Student: The target is a DUF4258 domain-containing protein from Microbacteriaceae, possibly just one domain of it.

Target sequence: MEIRPSARKHGISDADIRHAIRHPRVYREVERDGDPQILIIGPAHDGRFLEIVIVPADGPTRVIHADNLRPKWYDLI

Starting antibody Fv, numbered sequentially along each chain: VH: DVKLVESGGGLVKLGGSLKLSCAASGFTLSSYLMSWVRQTPEKRLELVAVIFPVEAIIYYPDTVKGRFTISRDNAQNTLYLQMSSLKSEDTALYYCARARSRVSIVPAYWGQGTTLTVSS VL: DVVMTQTPLSLPVSLGDQASISCRSSQSLSSRYTGTGLHWYLQKPGQSPKLLIYKVSNRESGVPDRFSGSGSGTDFTLKISRVEAEDLGVYFCSQSRLLPITFGGGTKLEIK

Predicted starting complex, target first:
């Protein structure tokens, strides 16, 4: 899984991104501007929940977004 | 035609180990979320393990984490469940299941199952 | 984990009756982005579970239109308008909103 520069924009380490991906609480198809993507919610090493977006939705190969979980996603956990 | 055939079940003593196999045909196994789901003697269905199309993503519920390992062999189109430190609570009929679509997590196609019995 | 509760545990019917099965979840299954993660399975005697209805109300291919699903939030219902012999077995609801995927305890549809 390739971690794109856009996924590092919010200061989440590559190690925490990979940890959260490997421990998913949520794995769901979502749509952004008509494009299907996969949303993953899972913990960083310290237990904070991260929101992570991987693409393409069919056969994901890249992480394009990672940040601390935003309030709009709290209903998913 | 989507077909899933589980094998490798049997009688195992407490603390023992066993490896289950699931032969898949009619689709490329690595393109779909695959899962093991067991049915207890009380007929309850329980998720045991999930392997996502991306190999870096595997999920285990706490009841089996550290004891069970899901894996796949893409060349043989076969899914595996390695079980160790077996407990009486692991006695069940084990199903292999494929997700409904390449992006779904919903188990939609199920094999016939293979029975594990854990005895003292 | 999301707890799924089905009622009744057993539902005796005569052929041709209408049947209704209830499923409740311990948390809302609604999602603004991906639809509601509630599904129904039928396990006929001696067979593996078969997906019947996904995302509340969508019938899987080959499922007769006498099967219908409804509900939202935490409360969901499967209805069978005219029960046929091939409909007998155990019905399970399941949620896929959160891992682990969890199942209800089952409802046995059987002849009076």
């Amino acid at each position: 899984m390739e971690i794109r520069p856009s996924a590092r924009k919010h200061g989440i380490s590559d190690a925490d991104i990979r940890h959260a991906i490997r421990h998913p609480r949520v794995y769901r198809e979502v749509e952004r501007d008509g494009d299907p993507q996969i949303l993953i919610i899972g913990p960083a090493h310290d237990g904070r929940f991260l929101e992570i977006v991987i693409v393409p939705a069919d056969g994901p190969t890249r992480v394009i977004h990672a940040d601390n979980l935003r309030p709009k996603w709290y209903d998913l956990i | 035609d989507v077909k899933l055939v589980e094998s490798g079940g049997g009688l195992v003593k407490l603390g023992g180990s066993l490896k289950l196999s699931c032969a898949a045909s009619g689709f490329t196994l690595s393109s779909y979320l695959m899962s093991w789901v067991r049915q207890t003697p009380e007929k309850r269905l329980e998720l045991v393990a999930v392997i996502f199309p991306v190999e870096a993503i595997i999920y285990y519920p706490d009841t089996v984490k550290g004891r069970f390992t899901i894996s796949r062999d893409n060349a043989q189109n076969t899914l595996y469940l390695q079980m160790s430190s077996l407990k009486s609570e692991d006695t069940a009929l084990y199903y292999c299941a494929r997700a409904r679509s390449r992006v779904s997590i919903v188990p939609a196609y199920w094999g016939q199952g293979t029975t594990l019995t854990v005895s003292s | 984990d999301v707890v799924m509760t089905q009622t009744p545990l057993s539902l005796p019917v005569s052929l041709g009756d209408q049947a209704s099965i209830s499923c409740r979840s311990s948390q809302s299954l609604s999602s603004r982005y991906t639809g509601t993660g509630l599904h129904w399975y039928l396990q006929k005697p001696g067979q593996s579970p078969k997906l019947l209805i996904y995302k509340v109300s969508n019938r899987e291919s080959g499922v007769p239109d006498r099967f219908s699903g409804s509900g939202s939030g935490t409360d969901f219902t499967l209805k069978i308008s005219r029960v046929e012999a091939e409909d007998l077995g155990v019905y399970f609801c399941s949620q896929s909103r959160l891992l682990p995927i969890t199942f209800g305890g089952g409802t046995k549809l059987e002849i009076k």

Tutor: Every structure and binding outcome we discuss is computed, not measured.

Student: What does G to N at position 35, in light CDR1, do?

Tutor: Predicted affinity increases greatly, and this design becomes the reference for the next step. Glycine only grazes target R28, whereas N35 hydrogen-bonds to it through its own backbone. Light R97 also gains a hydrogen bond to the backbone of target L76. Replacing flexible glycine may steady the loop.

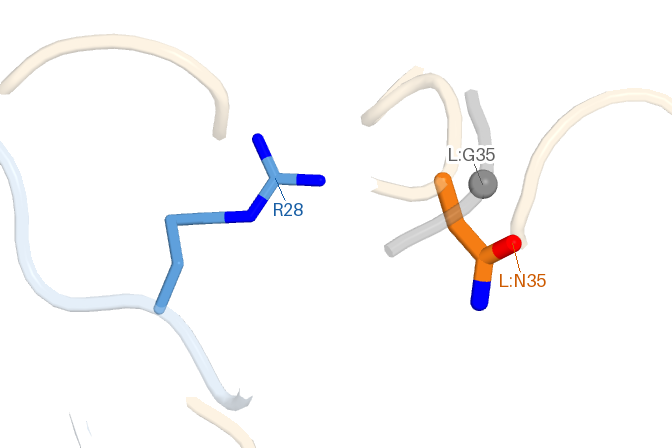
Light G to N at position 35 beside target R28, with the old side chain gray, the new orange and target residues blue. Here and below, any dashes link polar atoms that lie close in one sampled model; the text counts only contacts that most of the models share.

Student: And light S to N at position 31, in the same loop?

Tutor: That is predicted to be neutral, so the reference stays. Serine just brushes target L76, while asparagine lies against D75 and L76 and hydrogen-bonds to D75. Light T34 reaches target W73 but loses its hydrogen bond to R28, which may offset the gains.

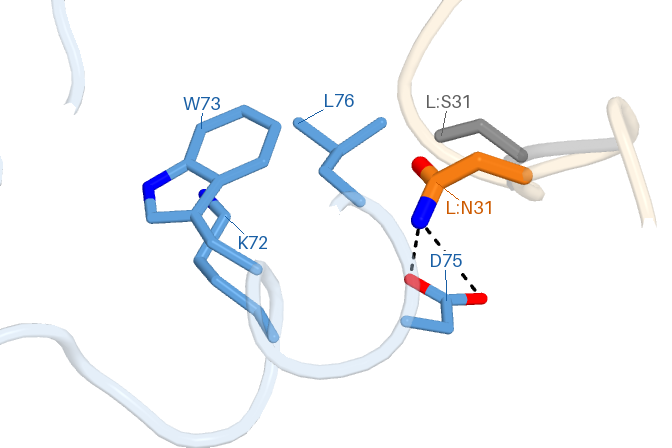
Light S to N at position 31, with target K72, W73, D75 and L76.

Student: What about heavy V to T at position 103, in CDR3, with light N to D at position 35?

Tutor: The pair gives a better predicted binder and a new reference. Threonine is shaped like valine but adds a hydrogen bond to target E29, keeping contact with A57 though not D58. Light D35 retains the backbone bond to target R28, and its negative charge may suit that arginine. Neither change can be credited alone.

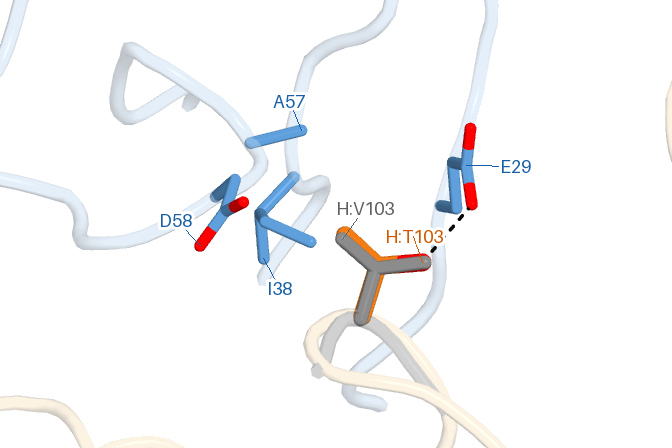
Heavy V to T at position 103, with target E29, I38, A57 and D58.

Student: Next door, what happens with heavy R to G at position 102?

Tutor: Predicted affinity is lower, and the change is dropped. Arginine rests on target D58 and forms a salt bridge with it, while glycine makes no lasting contact. This acidic loop residue seems to favor a long, positive partner.

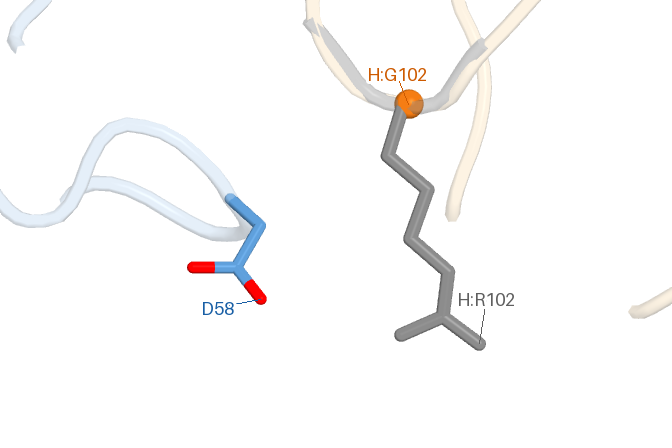
Heavy R to G at position 102, with target D58.

Student: How does heavy T to A at position 103 fare?

Tutor: It is predicted to be deleterious, so threonine stays. Alanine still touches target E29 and A57 but cannot make the hydrogen bond to E29, and heavy I57 slips off target P24. Alanine probably offers too little side chain here.

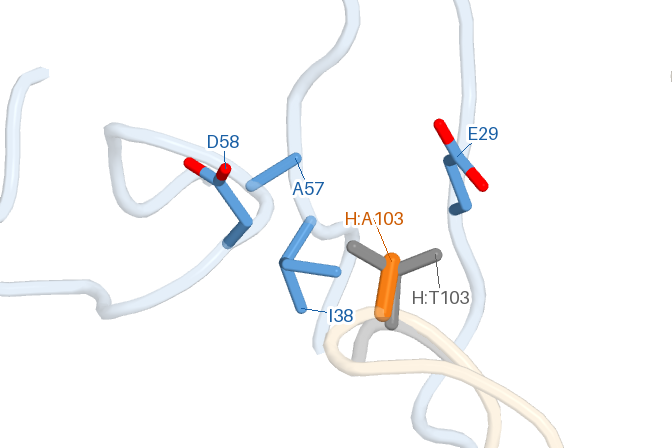
Heavy T to A at position 103, with target E29, I38, A57 and D58.

Student: Take heavy F to P at position 52, V to I at 54 and I to L at 57, plus light S to D at 30.

Tutor: Predicted affinity falls steeply, and we keep the reference. There, the three heavy CDR2 residues cover target M1, I21, P24, Y27 and P60, while light S30 skims D75. The variant has no reliable placement, so its contacts are unknown. Proline might distort the loop, but that is conjecture.

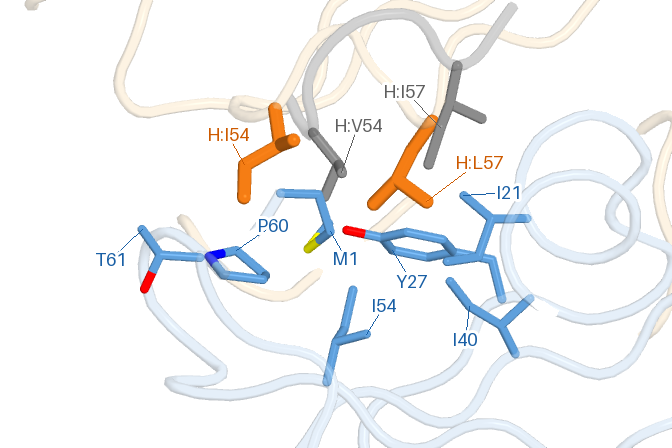
Heavy I to L at position 57 and V to I at 54, with target M1, I21, Y27, I54 and P60.

Student: And heavy Y to L at position 59 and T to F at 103, with light G to H at 37 and L to A at 99?

Tutor: This is a far poorer predicted binder and is set aside. Again, its position on the target is uncertain. Heavy Y59 and light G37 make little or no contact in the reference, but phenylalanine cannot supply threonine's bond to target E29, and alanine trims a CDR3 leucine lying on target P24 and R25. No single culprit emerges.

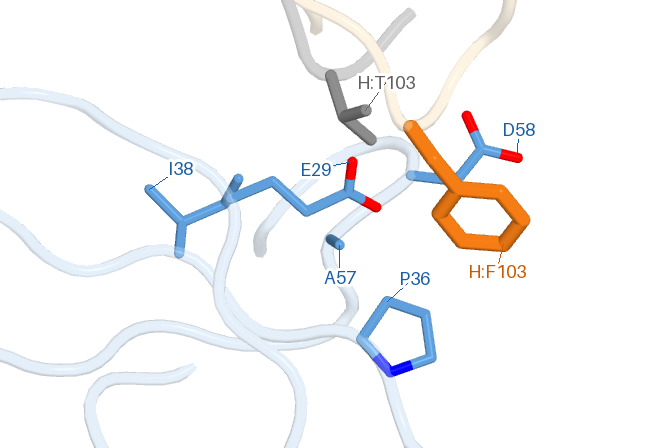
Heavy T to F at position 103, with target E29, P36, I38, A57 and D58.

Student: What of L to D at position 98, in light CDR3?

Tutor: The change is predicted to destabilize the complex, so leucine remains. Leucine lies against target R25 and I77; aspartate forms a salt bridge with R25 but loses I77. The new charge pair apparently fails to repay the lost nonpolar contact and the cost of stripping water from a carboxylate.

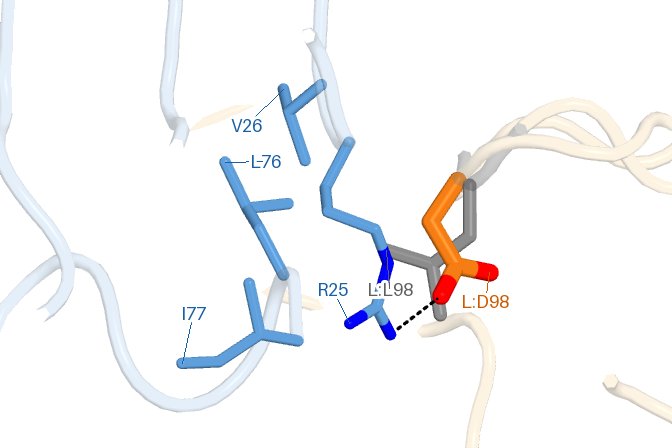
Light L to D at position 98, with target R25, V26, L76 and I77.

Student: Consider heavy F to L at position 52 and V to M at 54, with light S to N at 30 and Y to Q at 33.

Tutor: Predicted affinity decreases, leaving the reference in place. Heavy L52 keeps target Y27 but loses P24, and heavy M54 trades target M1 and P60 for G59. Light Q33 holds target W73 but not K72, and position 30 stays peripheral. Losing both aromatic rings may outweigh new bonds from the light backbone to target R28.

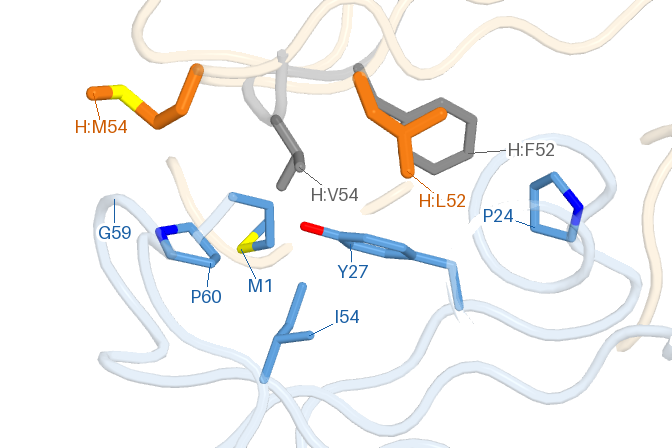
Heavy V to M at position 54 and F to L at 52, with target M1, P24, Y27, G59 and P60.

Student: Suppose heavy F to L at position 52 comes with E to Y at 55, Y to T at 59 and light L to K at 98?

Tutor: Predicted affinity is much lower, and none is kept. Heavy L52 again loses target P24, which T59 hardly reaches. Heavy Y55 and light K98 gain hydrogen bonds to the target backbone at M1 and I77, respectively. The lysine also puts a positive charge beside target R25, though the contacts alone do not explain so large a drop.

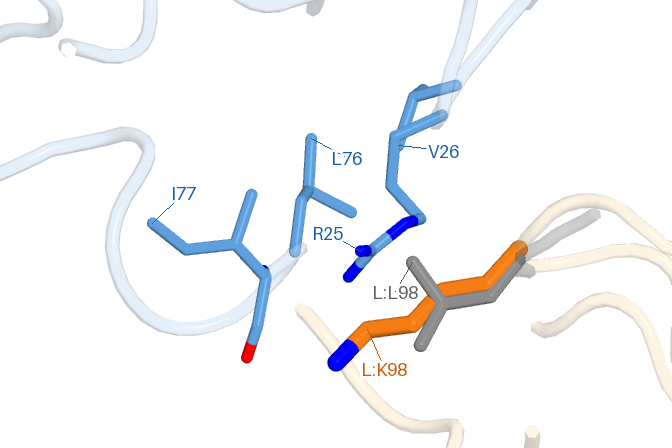
Light L to K at position 98, with target R25, V26, L76 and I77.

Student: What about heavy P to G at position 53, with light S to D at 30, S to L at 31 and G to F at 37?

Tutor: The set is predicted to be strongly deleterious and is discarded. Light L31 and F37 settle on target R28, and L31 on L76 too. Heavy G53 and light D30 hold no contact. Meanwhile heavy V54 loses target M1 and P60, and heavy I57 loses P24, perhaps because glycine loosens CDR2 or the added bulk shifts the antibody.

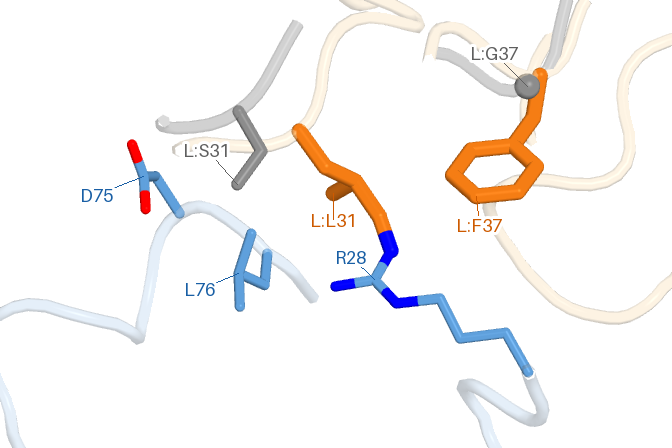
Light S to L at position 31 and G to F at 37, with target R28, D75 and L76.

Student: And R to K at position 97, in light CDR3?

Tutor: That is predicted to stabilize the complex, making it the new reference. Lysine still touches target L76 and bonds to the D75 backbone, though no longer to that of L76. Light S31 gains a hydrogen bond to target D75, and light T34 regains one to R28. The slimmer positive group may let its neighbors settle.

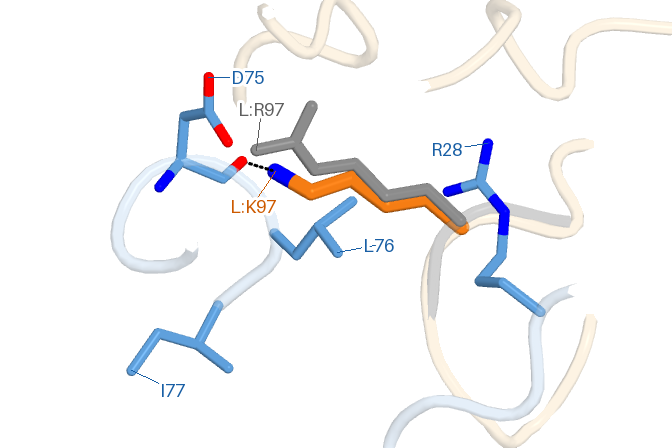
Light R to K at position 97, with target R28, D75, L76 and I77.

Student: Does heavy E to D at position 55 matter?

Tutor: Predicted affinity is about the same, so glutamate stays. It has no persistent contact, whereas aspartate touches target M1 and hydrogen-bonds to its backbone. A bond at a potentially mobile chain end may be worth little.

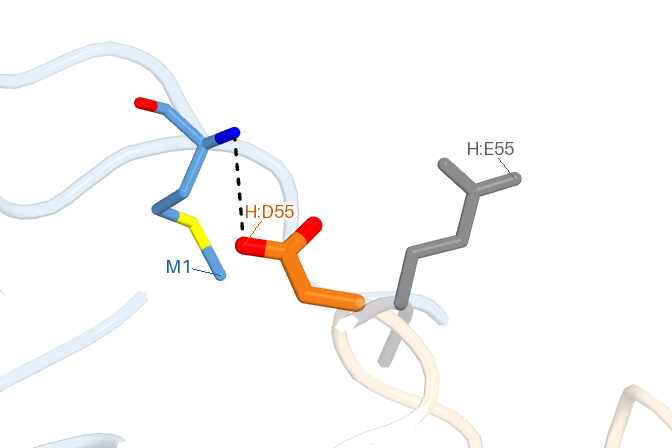
Heavy E to D at position 55, with target M1.

Student: How about heavy F to Y at position 52 with light L to E at 99?

Tutor: Together they make a poorer predicted binder, and the reference stands. Tyrosine preserves the contacts with target P24 and Y27. Glutamate keeps the backbone bonds to target R25 but loses P24. That nonpolar loss is a plausible cause, although the tyrosine hydroxyl could also contribute.

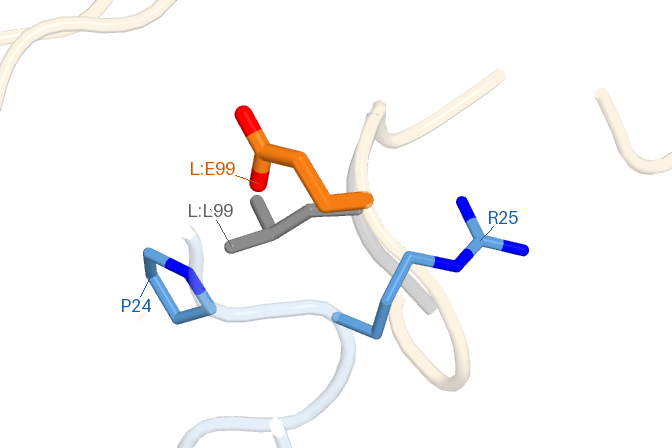
Light L to E at position 99, with target P24 and R25.

Student: Now heavy R to Y at position 102 and T to W at 103, with light Y to I at 33 and K to L at 97?

Tutor: Predicted affinity decreases sharply, so these are not retained. Heavy Y102 touches target D58 without a salt bridge, and light L97 leaves target D75 and L76 for R28. Heavy W103 and light I33 keep their predecessors' contacts, but heavy I105 loses target Y27. Removing two positive charges near acidic target residues may contribute.

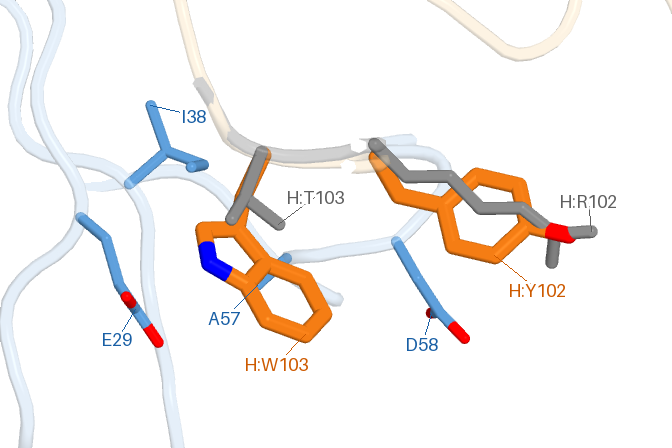
Heavy T to W at position 103 and R to Y at 102, with target E29, I38, A57 and D58.

Student: And heavy F to W at position 52 and Y to E at 59, with light Q to I at 27 and S to K at 31?

Tutor: The combination is predicted to be deleterious, and the reference holds. Heavy W52 still covers target P24 and Y27, while heavy E59 and light I27 contribute little or no contact. Light K31 lies against target D75 but lacks serine's hydrogen bond, and neighboring R32 loses its bond to D75 too. Those losses may matter, though no change is isolated.

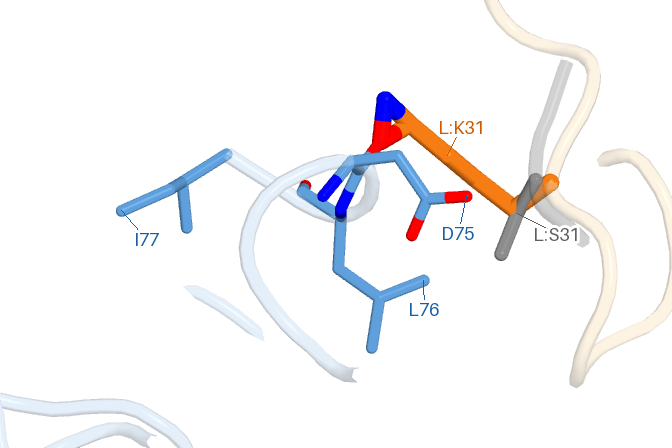
Light S to K at position 31, with target D75, L76 and I77.

Student: What does light L to V at position 99 do?

Tutor: It is predicted to be neutral, and leucine is kept. Valine maintains the contacts with target P24 and R25, including the backbone bonds, so a smaller branched nonpolar side chain seems sufficient.

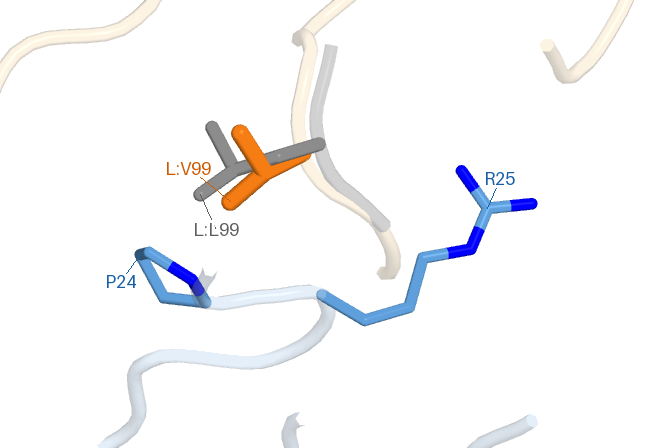
Light L to V at position 99, with target P24 and R25.

Student: What about heavy Y to R at position 59, R to K at 102 and T to V at 103, with light S to N at 31?

Tutor: Predicted affinity is higher, and all four carry forward. Where tyrosine only grazes target P24, heavy R59 lies along H23 and P24 and bonds to the P24 backbone. Light N31 swaps a bond to target D75 for one to the K72 backbone and reaches W73. Heavy K102 and V103 stay on target D58 and E29, respectively, without the salt bridge or hydrogen bond. The new contacts may outweigh those losses, but credit is shared.

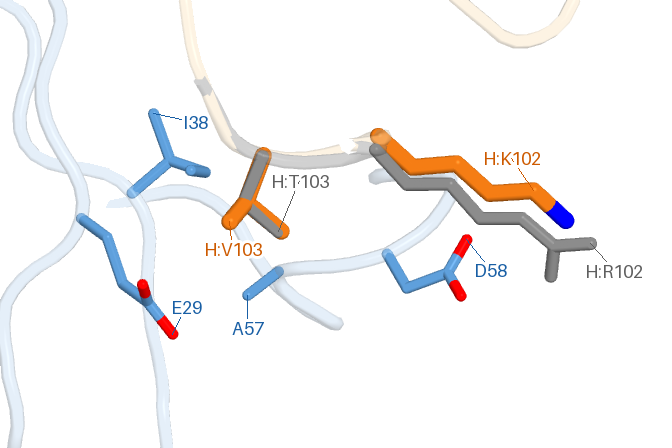
Heavy T to V at position 103 and R to K at 102, with target E29, I38, A57 and D58.

Student: Which design is best overall?

Tutor: That last one, a far better predicted binder than the start, with a confidently modelled interface. It carries heavy R59 and K102 and light N31, D35 and K97.

Final sequence: VH: DVKLVESGGGLVKLGGSLKLSCAASGFTLSSYLMSWVRQTPEKRLELVAVIFPVEAIIRYPDTVKGRFTISRDNAQNTLYLQMSSLKSEDTALYYCARARSKVSIVPAYWGQGTTLTVSS VL: DVVMTQTPLSLPVSLGDQASISCRSSQSLSNRYTDTGLHWYLQKPGQSPKLLIYKVSNRESGVPDRFSGSGSGTDFTLKISRVEAEDLGVYFCSQSKLLPITFGGGTKLEIK

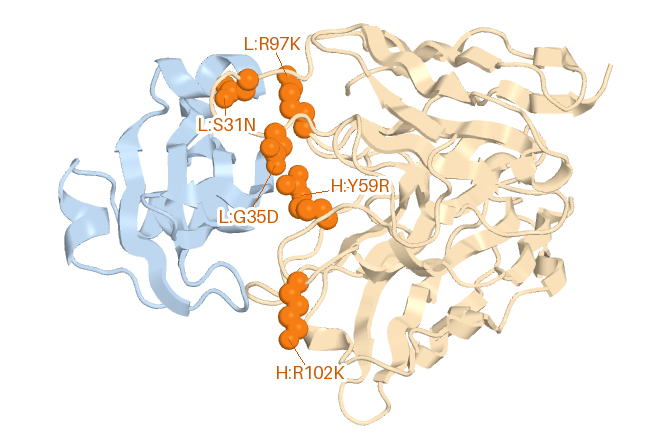
The final complex, with the target pale blue, the binder pale orange and side chains differing from the start as orange spheres.

Student: So what does this target want from a binder?

Tutor: Around target P24 and Y27, the predictions favor phenylalanine at heavy 52, flanked by nonpolar V54 and I57, with R59 reaching the target backbone. On the light chain, they favor leucine at 98 and leucine or valine at 99, whose backbone pairs with target R25. Target R28 is best met by asparagine or aspartate at light 35, and the K72 to L76 region by light Y33, K97 and a small polar residue at 31. Near target D58 and E29, they favor a long, positive side chain at heavy 102 and valine or threonine at 103.

They disfavor glycine at heavy 102, alanine at heavy 103 and aspartate at light 98. Other charges at light 98 or 99 and bulky rings at heavy 103 are suspect, though seen only alongside other changes. An added hydrogen bond or salt bridge does not by itself ensure higher predicted affinity.